Side-chain replacements in a minibinder against a Burkholderiales TfoX family protein

The target was a TfoX family protein from Burkholderiales: MAADSRFADYCCELLASAGPCRAKRMFGGWGISVDGLTIAIVANLGGGEKLWLKADDENRRRFEEAGGERFTYEMQGVPRSMNYYTVPEEALESVQLMAPWARQALACALKAQSAKASRPRPATKSQAKPAKPATKRPAAPAPKAKASRKSAKG

Starting binder: HLSSREKFNIMVAYLREEDGDYTLAEAKAWVNELYDDVRKALGGPGVPREEVMTALYQFLLTMKNNN

Predicted starting complex, target first:
């Protein structure tokens, strides 16, 4: 049975307190974003199709204390995870009950965006000055050409 | 073995075939966002690009098998 968009569309309505949500296909599941920032994933990881909200190290405890399941996938028996969590079942039935979770997920995405903007740059340069463009073909290191003619002119 | 560039290009192409509304730029941006999510989960900016891309490609394969 082909996956349809009904659940993903419903999740976008549930998450509307974070802003206008868009759902787009993502490797058979759905990514849900606000202003290009991913705040949730809709995916089946083996236990059925679920909604997974973005978290970070600061707020993941809130999901865990509420009984949230962490986004976990396996390849060849090696578990891997990301900081995305399910929410209490009641929130899946109520925009009002979902609202604090949706706003928290947006705040996580905004913090991650802000942290990237503050990231220190490497000490060596945003700028190697480009080679002067007067020469269109900079000489490569000479290849091991065995031409009997000398054509090396750097 | 697929290079990291080949894995990236495969994931971008898959998104665009799956949903015709993706522009090339949007598909690339999304793969890069997932890359960052995976890198953070693996331990942050010190993780080599090839290791992050391998884990991200495994995520694609897991999603396809279950969805």
């Amino acid at each position: 049975m082909a996956a349809d968009s009904r659940f993903a569309d419903y999740c976008c309505e549930l998450l509307a307190s974070a802003g206008p949500c868009r759902a787009k296909r993502m490797f058979g599941g759905w990514g849900i974003s606000v202003d290009g920032l991913t705040i949730a994933i809709v995916a089946n990881l083996g236990g059925g199709e679920k909604l997974w909200l973005k978290a970070d190290d600061e707020n993941r405890r809130r999901f865990e204390e509420a009984g949230g399941e962490r986004f976990t996938y396996e390849m060849q028996g090696v578990p891997r995870s990301m900081n995305y969590y399910t929410v209490p079942e009641e929130a899946l039935e109520s925009v009002q009950l979902m609202a604090p979770w949706a706003r928290q997920a947006l705040a996580c995405a905004l913090k991650a965006q802000s942290a990237k903007a503050s990231r220190p740059r490497p000490a060596t340069k945003s700028q190697a000055k480009p080679a002067k463009p007067a020469t269109k073909r900079p000489a490569a290191p000479a290849p091991k050409a065995k031409a009997s003619r000398k054509s090396a002119k750097g | 073995h697929l290079s990291s560039r080949e894995k990236f290009n495969i994931m971008v192409a898959y998104l665009r075939e799956e949903d015709g509304d993706y522009t090339l730029a949007e598909a690339k941006a999304w793969v890069n966002e997932l890359y960052d999510d995976v890198r953070k989960a693996l331990g942050g900016p010190g993780v080599p690009r090839e290791e992050v891309m391998t884990a991200l490609y495994q995520f694609l394969l897991t999603m396809k098998n279950n969805n």

All structures and binding effects here were computed, and it would take experiments to confirm them.

Step 1. For the binder carrying D37M, predicted association with the target was disfavored relative to the starting design, the first incumbent. Asp37, on the binder's second helix, had formed a salt bridge with target Lys54 and a hydrogen bond with target Tyr84. Methionine still lay against Tyr84 and reached target Met82, but it could supply neither polar interaction. The added nonpolar contact probably did not make up for losing a well-paired charge, and Asp37 stayed.

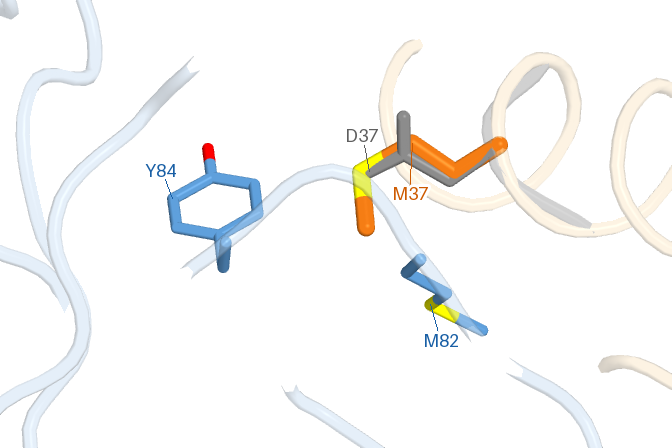
D37M near target Met82 and Tyr84, with the old binder laid onto the new pose, the old side chain gray, the new one orange and target residues blue. Only one of the repeated predictions is pictured each time, with dashes for its possible hydrogen bonds; some don't hold up in repeat predictions, and the text doesn't count them.

Step 2. With E33Q+Q58N, predicted binding stayed about where it was. On the binder's second helix, Gln33 kept glutamate's hydrogen bond to the backbone of target Thr38 and traded its other Thr38 contacts for a bond to the backbone of target Gly36. On the third helix, shortening Gln58 to asparagine removed a hydrogen bond to target Arg80 and most of the contact with target Met75. The binder also shifted and picked up contacts with target Lys24 and Met26, which may have offset the losses. Neither replacement was kept.

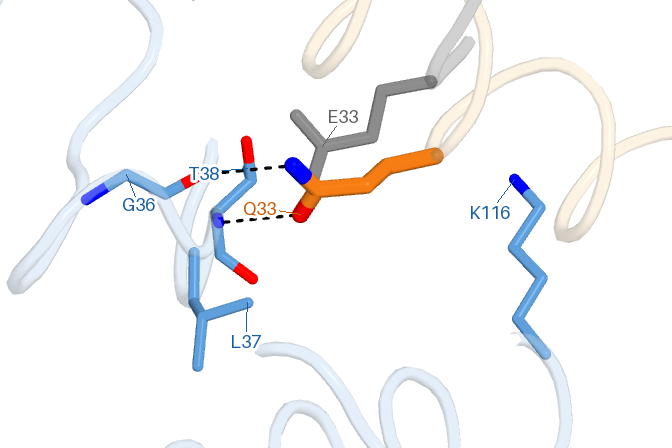
E33Q with target Gly36, Leu37, Thr38 and Lys116.

Step 3. The short version for Y14F+N66S was a prediction of worse binding. Binder position 14, on the first helix, rested against target Phe27 with or without its hydroxyl. Near the end of the third helix, Asn66 had leaned on target Leu45, whereas the smaller serine only grazed target Asn44. The salt bridge from binder Glu18 to target Arg25 also disappeared, as did the contact between binder Phe59 and target Phe27. Either replacement could have been responsible, and both were dropped.

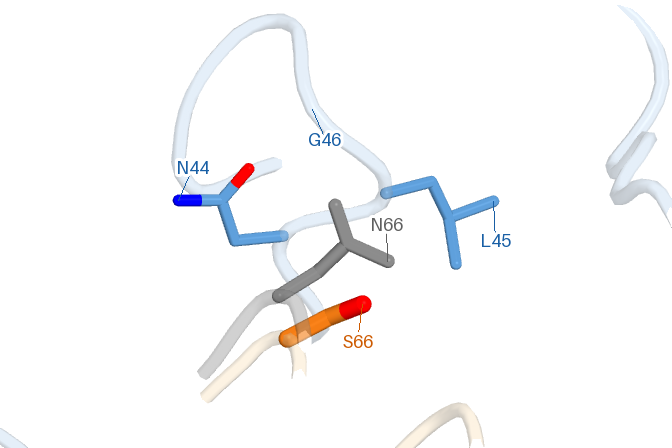
N66S beside target Asn44, Leu45 and Gly46.

Step 4. With K40F+M63W in place, the modelled binder appeared to underperform the incumbent by a wide margin. Binder Lys40, on the second helix, had only brushed target Ala112, while Met63, on the third, had fitted against target Phe27 and Ala43. The variant could not be placed reliably on the target, so there were no new contacts to interpret. A rigid indole may have been too bulky for a space that suited flexible methionine, but its effect could not be separated from that of K40F. The starting design remained the incumbent.

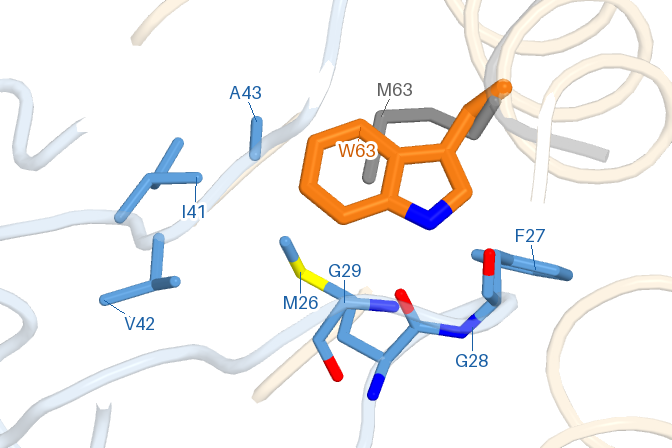
M63W with target residues including Met26, Phe27, Ile41 and Ala43.

Step 5. What W30N+E33Y did to predicted binding was improve it greatly. Both positions lay on the binder's second helix. Trp30 had covered target Lys24, Met26 and Gly31, and asparagine left only a glancing contact with Met26. Binder Tyr33 kept a hydrogen bond to the backbone of target Thr38 and lay against both Thr38 and target Lys54. An aromatic ring can pack well along the hydrocarbon part of a lysine, but removing the bulky tryptophan may have mattered as much or more. The pair was carried forward as the new incumbent.

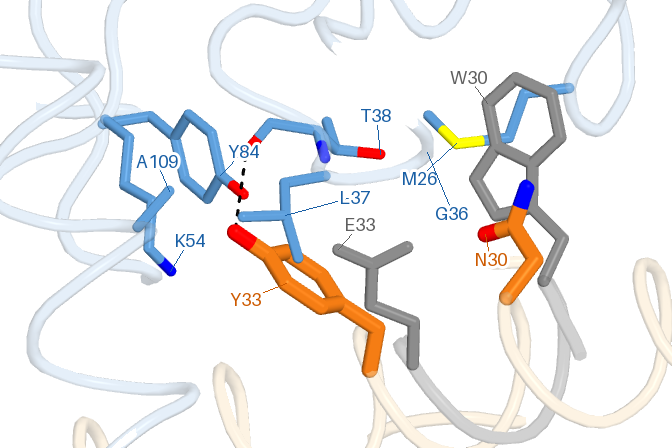
W30N+E33Y with target residues including Met26, Thr38, Lys54 and Tyr84.

Step 6. The computed effect of L60Y on binding was favorable. Leucine and tyrosine at this third-helix position both touched target Phe27, so the partner was unchanged, although tyrosine offered it an aromatic ring. Binder Lys64 gained a backbone-to-backbone hydrogen bond with that same Phe27, while binder Met63 reached target Met26 and binder Asp37 reached target Met82. The larger ring plausibly helped seat the target's Phe27 loop against the helix. Tyr60 joined the incumbent.

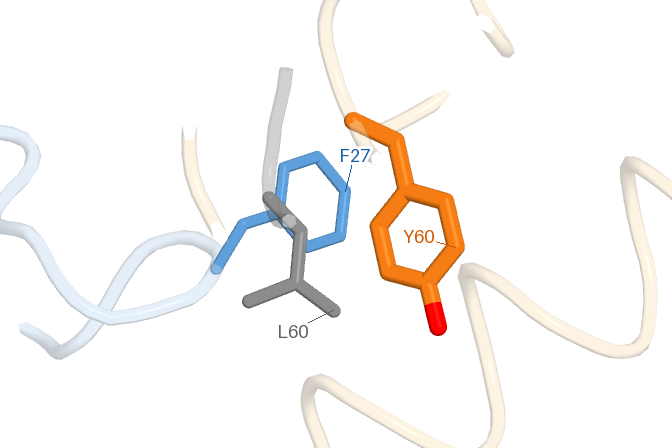
L60Y next to target Phe27.

Step 7. For the binder carrying M63T, modelled association was less favorable than for the incumbent. Binder Met63 had spanned target Met26, Phe27 and Ala43. Threonine retained only Phe27 of these, though it added a hydrogen bond to that residue's backbone. A short, branched, polar side chain probably could not fill this nonpolar space as methionine had, and threonine is also less comfortable in a helix. Met63 was retained.

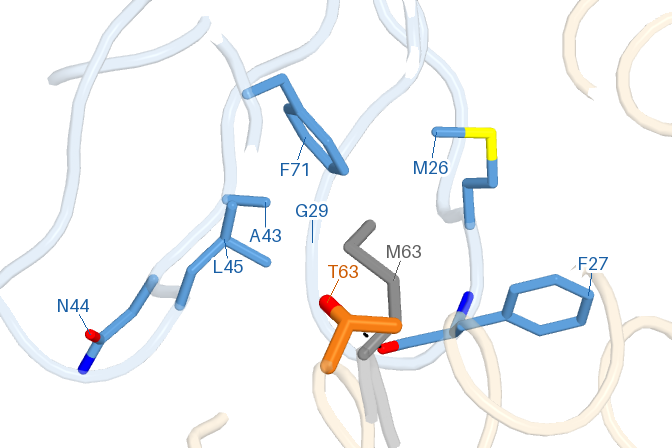
M63T with target residues including Met26, Phe27, Ala43 and Asn44.

Step 8. With Q58Y+F59M, predicted binding went up. On the binder's third helix, Tyr58 preserved glutamine's contacts with target Tyr73 and Met75, gave up the hydrogen bond to target Arg80, and both touched and hydrogen-bonded to target Gln76. Binder Met59 met the same target cluster as phenylalanine had: Phe27, Phe71, Tyr73 and Met82. The binder settled into a different position, with its Ala41 now against target Met82. A broader surface at 58 and a more adaptable chain at 59 could each have helped, and both entered the incumbent.

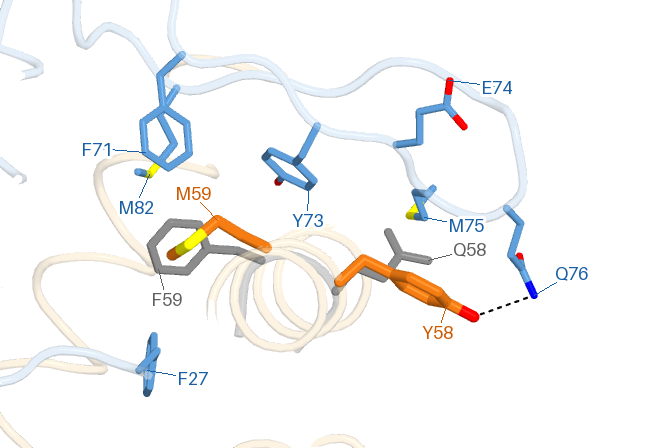
Q58Y+F59M with target residues including Phe27, Phe71, Tyr73, Met75, Gln76 and Met82.

Step 9. In short, the prediction for A41S was little or no change in binding. Alanine on the binder's second helix had touched target Met82, and serine instead hydrogen-bonded to the backbone of target Ser81. This looked like an even trade, perhaps because a hydroxyl must give up bonds to water to make one at an interface. The incumbent kept Ala41.

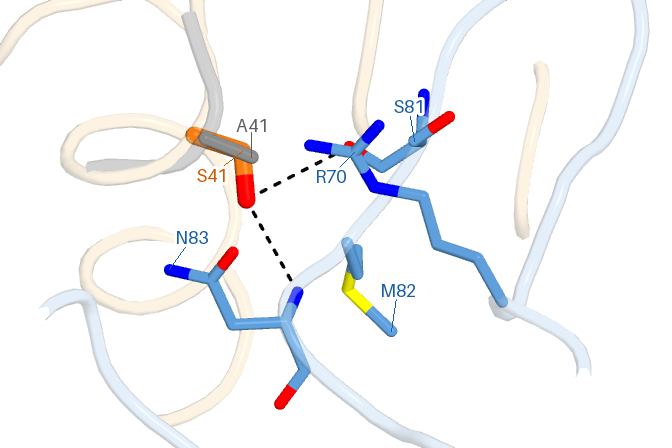
A41S with target Arg70, Ser81, Met82 and Asn83.

Step 10. With Y33Q+D36E in place, the binder was predicted to roughly match the incumbent. On the second helix, Gln33 lost the ring's packing against target Thr38 and Lys54 but bonded to the backbones of target Gly36 and Thr38. Lengthening binder Asp36 to glutamate moved its salt bridge from target Lys116 to Arg119. Binder Glu18 lost its salt bridge to target Arg25, while binder Asp19 gained bonds to the target backbone at Phe27 and Gly28. Such compensation may explain the tie, which suggested that Tyr33 was not indispensable. The incumbent was unchanged.

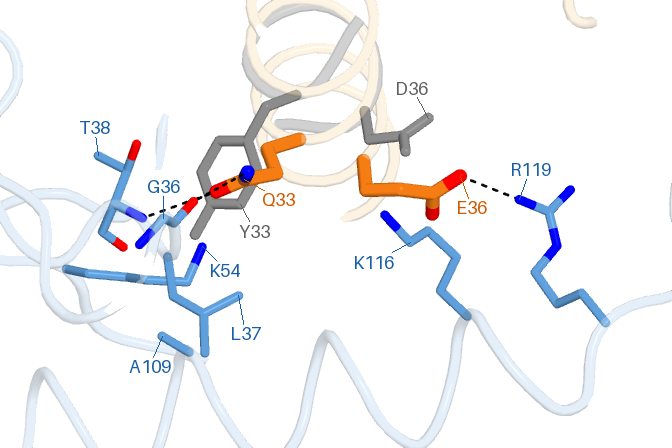
Y33Q+D36E with target residues including Gly36, Thr38, Lys54, Lys116 and Arg119.

Step 11. What N66I did to computed binding was essentially nothing. In the incumbent, Asn66 near the binder's C-terminus lay against target Asn44. Isoleucine kept that contact and added target Leu45, a reasonable partner for an aliphatic side chain, but binder Tyr58 lost contact with target Tyr73. Extra nonpolar surface at this edge seemed to bring no net benefit, so Asn66 stayed.

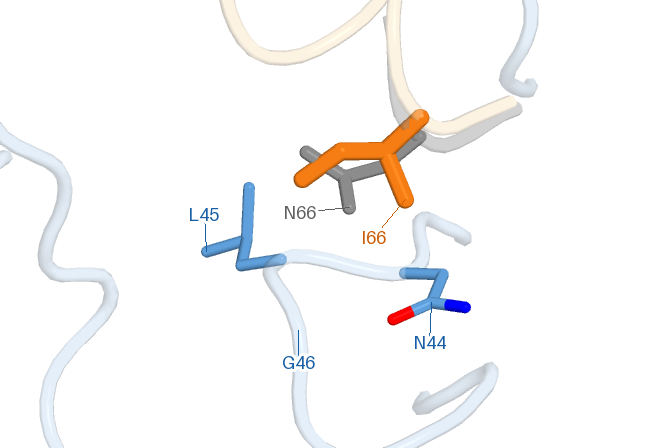
N66I beside target Asn44, Leu45 and Gly46.

Step 12. The predicted effect of V38F on binding was detrimental. Valine on the binder's second helix had rested against target Met82, and phenylalanine reached both Met82 and target Tyr73. The contacts alone did not explain the decline. One possibility was that the ring crowded a region already occupied by binder Met59, which touched the same two residues. Val38 was kept.

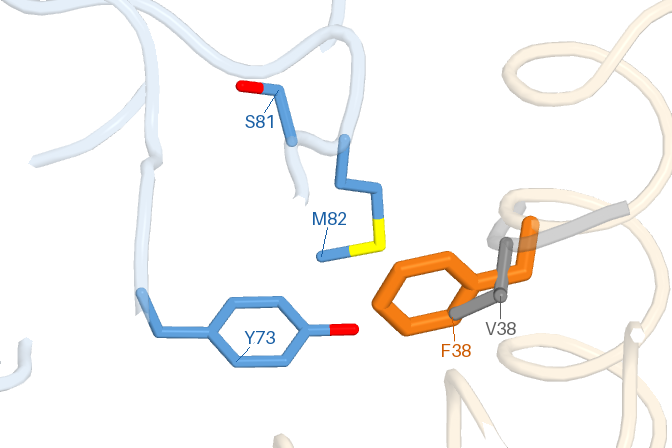
V38F with target Tyr73, Ser81 and Met82.

Step 13. For the binder carrying E18L+E26Q, computed association was strongly disfavored relative to the incumbent. Glu18, on the binder's first helix, had paired with target Arg25 and hydrogen-bonded to the target backbone at Phe27 and Gly28. Leucine preserved the packing against Arg25 and Phe27 but none of the polar interactions. On the second helix, Glu26 had formed a salt bridge with target Lys24, whereas glutamine found no stable partner. Removing two acids from this basic stretch of the target probably caused the drop, though their shares were unresolved. Both glutamates stayed.

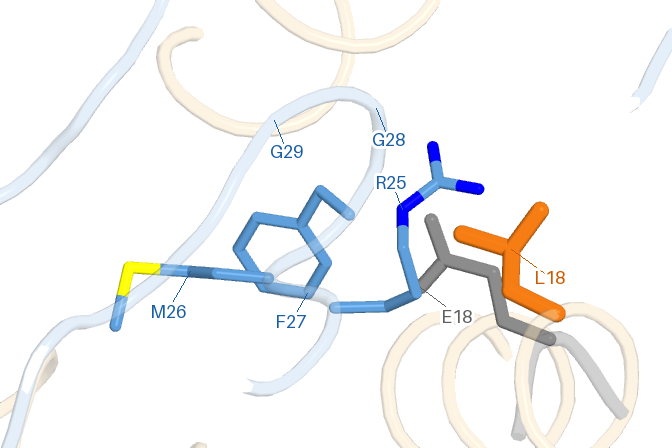
E18L with target Arg25, Met26, Phe27, Gly28 and Gly29.

Step 14. With D19Q, modelled binding stayed put. Asp19, in the loop after the binder's first helix, had touched target Arg25. The longer glutamine also reached target Lys24 and bonded to the Arg25 backbone, and binder Asp21 gained a salt bridge with Lys24. These additions brought no clear advantage, possibly because ordering a flexible side chain and removing a negative charge carried their own costs. The replacement was not adopted.

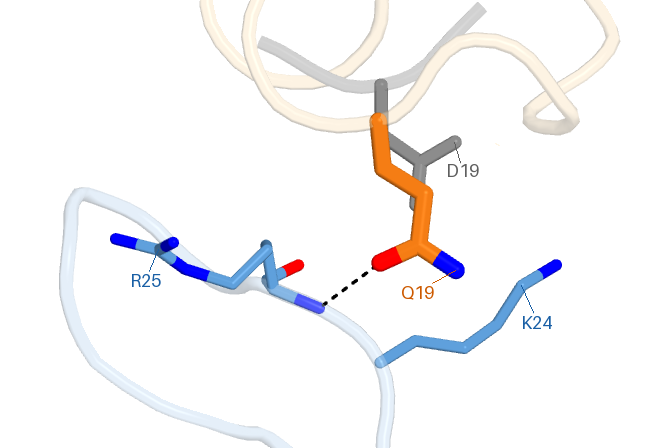
D19Q alongside target Lys24 and Arg25.

Step 15. The short version for Y14D+M59W was much worse predicted binding. Binder Tyr14 had flanked target Phe27, and aspartate made no lasting contact with the target. Binder Trp59 kept methionine's partners and extended to target Met26 and Ile41. Meanwhile, binder Glu18 lost its hold on target Arg25, and binder Met63 lost target Met26. Stripping a ring from one side of Phe27 and forcing a larger one in nearby could each have disturbed the fit. Neither replacement was carried forward.

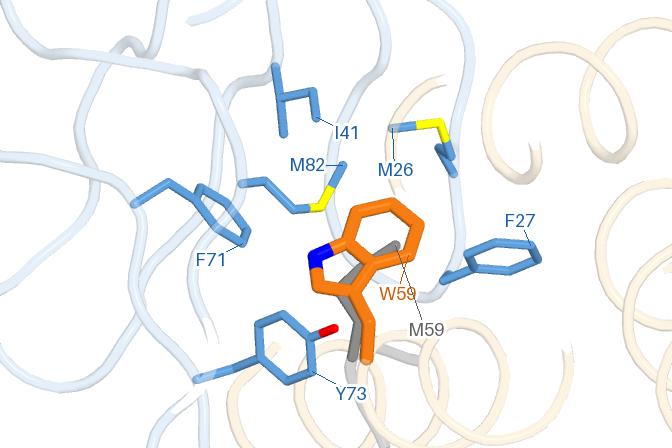
M59W among target Met26, Phe27, Ile41, Phe71, Tyr73 and Met82.

Step 16. With N66L in place, the modelled binder appeared to match the incumbent. Where asparagine had lain against target Asn44, binder Leu66 hydrogen-bonded to it through its own backbone and rested against target Leu45. The binder shifted as well, bringing its Leu34 against target Met82. As with isoleucine, a nonpolar side chain here seemed to be tolerated without being rewarded, and the incumbent stood.

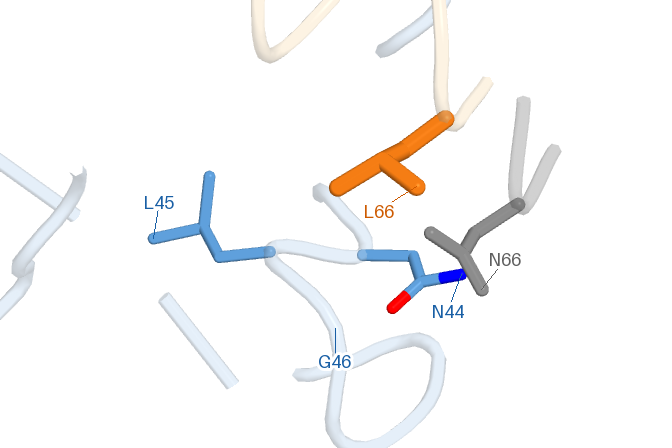
N66L beside target Asn44, Leu45 and Gly46.

The best design overall carried W30N+E33Y+Q58Y+F59M+L60Y and was predicted to bind far better than the start, with a confidently modelled interface: HLSSREKFNIMVAYLREEDGDYTLAEAKANVNYLYDDVRKALGGPGVPREEVMTALYYMYLTMKNNN

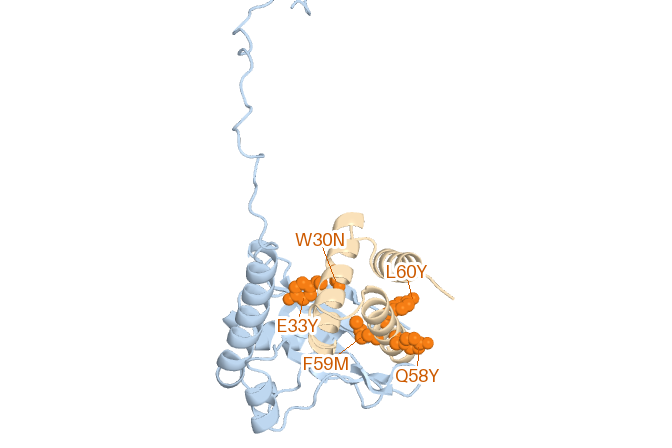
The whole final complex, with the target pale blue, the binder pale orange and the side chains that differ from the start as orange spheres.

The predictions favored a binder that surrounded target Phe27 and neighboring Met26 with nonpolar and aromatic side chains, here Met11, Tyr14, Leu15, Leu34, Met59, Tyr60 and Met63. Tyrosine was preferred to leucine at binder position 60, and methionine to threonine at 63. Binder Tyr58 and Met59 were favored as a pair along the target surface around Tyr73, and compact Val38 suited target Met82. Binder Asn30 and Tyr33 were also favored together, although glutamine served at 33 when accompanied by D36E. Every residue tried at 33 bonded to the backbone of target Thr38.

Around that core, the predictions favored acids facing the target's basic residues: binder Asp37 at target Lys54 and Tyr84, and binder Glu18 and Glu26, tested together, at target Arg25 and Lys24. Binder positions 19, 41 and 66 accepted some alternatives without gain. The changes to avoid were removing those acids, shortening Met63 and putting phenylalanine at 38. Pairs that altered binder Tyr14 or placed tryptophan at 59 or 63 also fared poorly, though no single member could be blamed. Touching more of the target was not enough to improve predicted binding, which seemed to depend more on side chains that fitted the nonpolar core while preserving the polar contacts around it.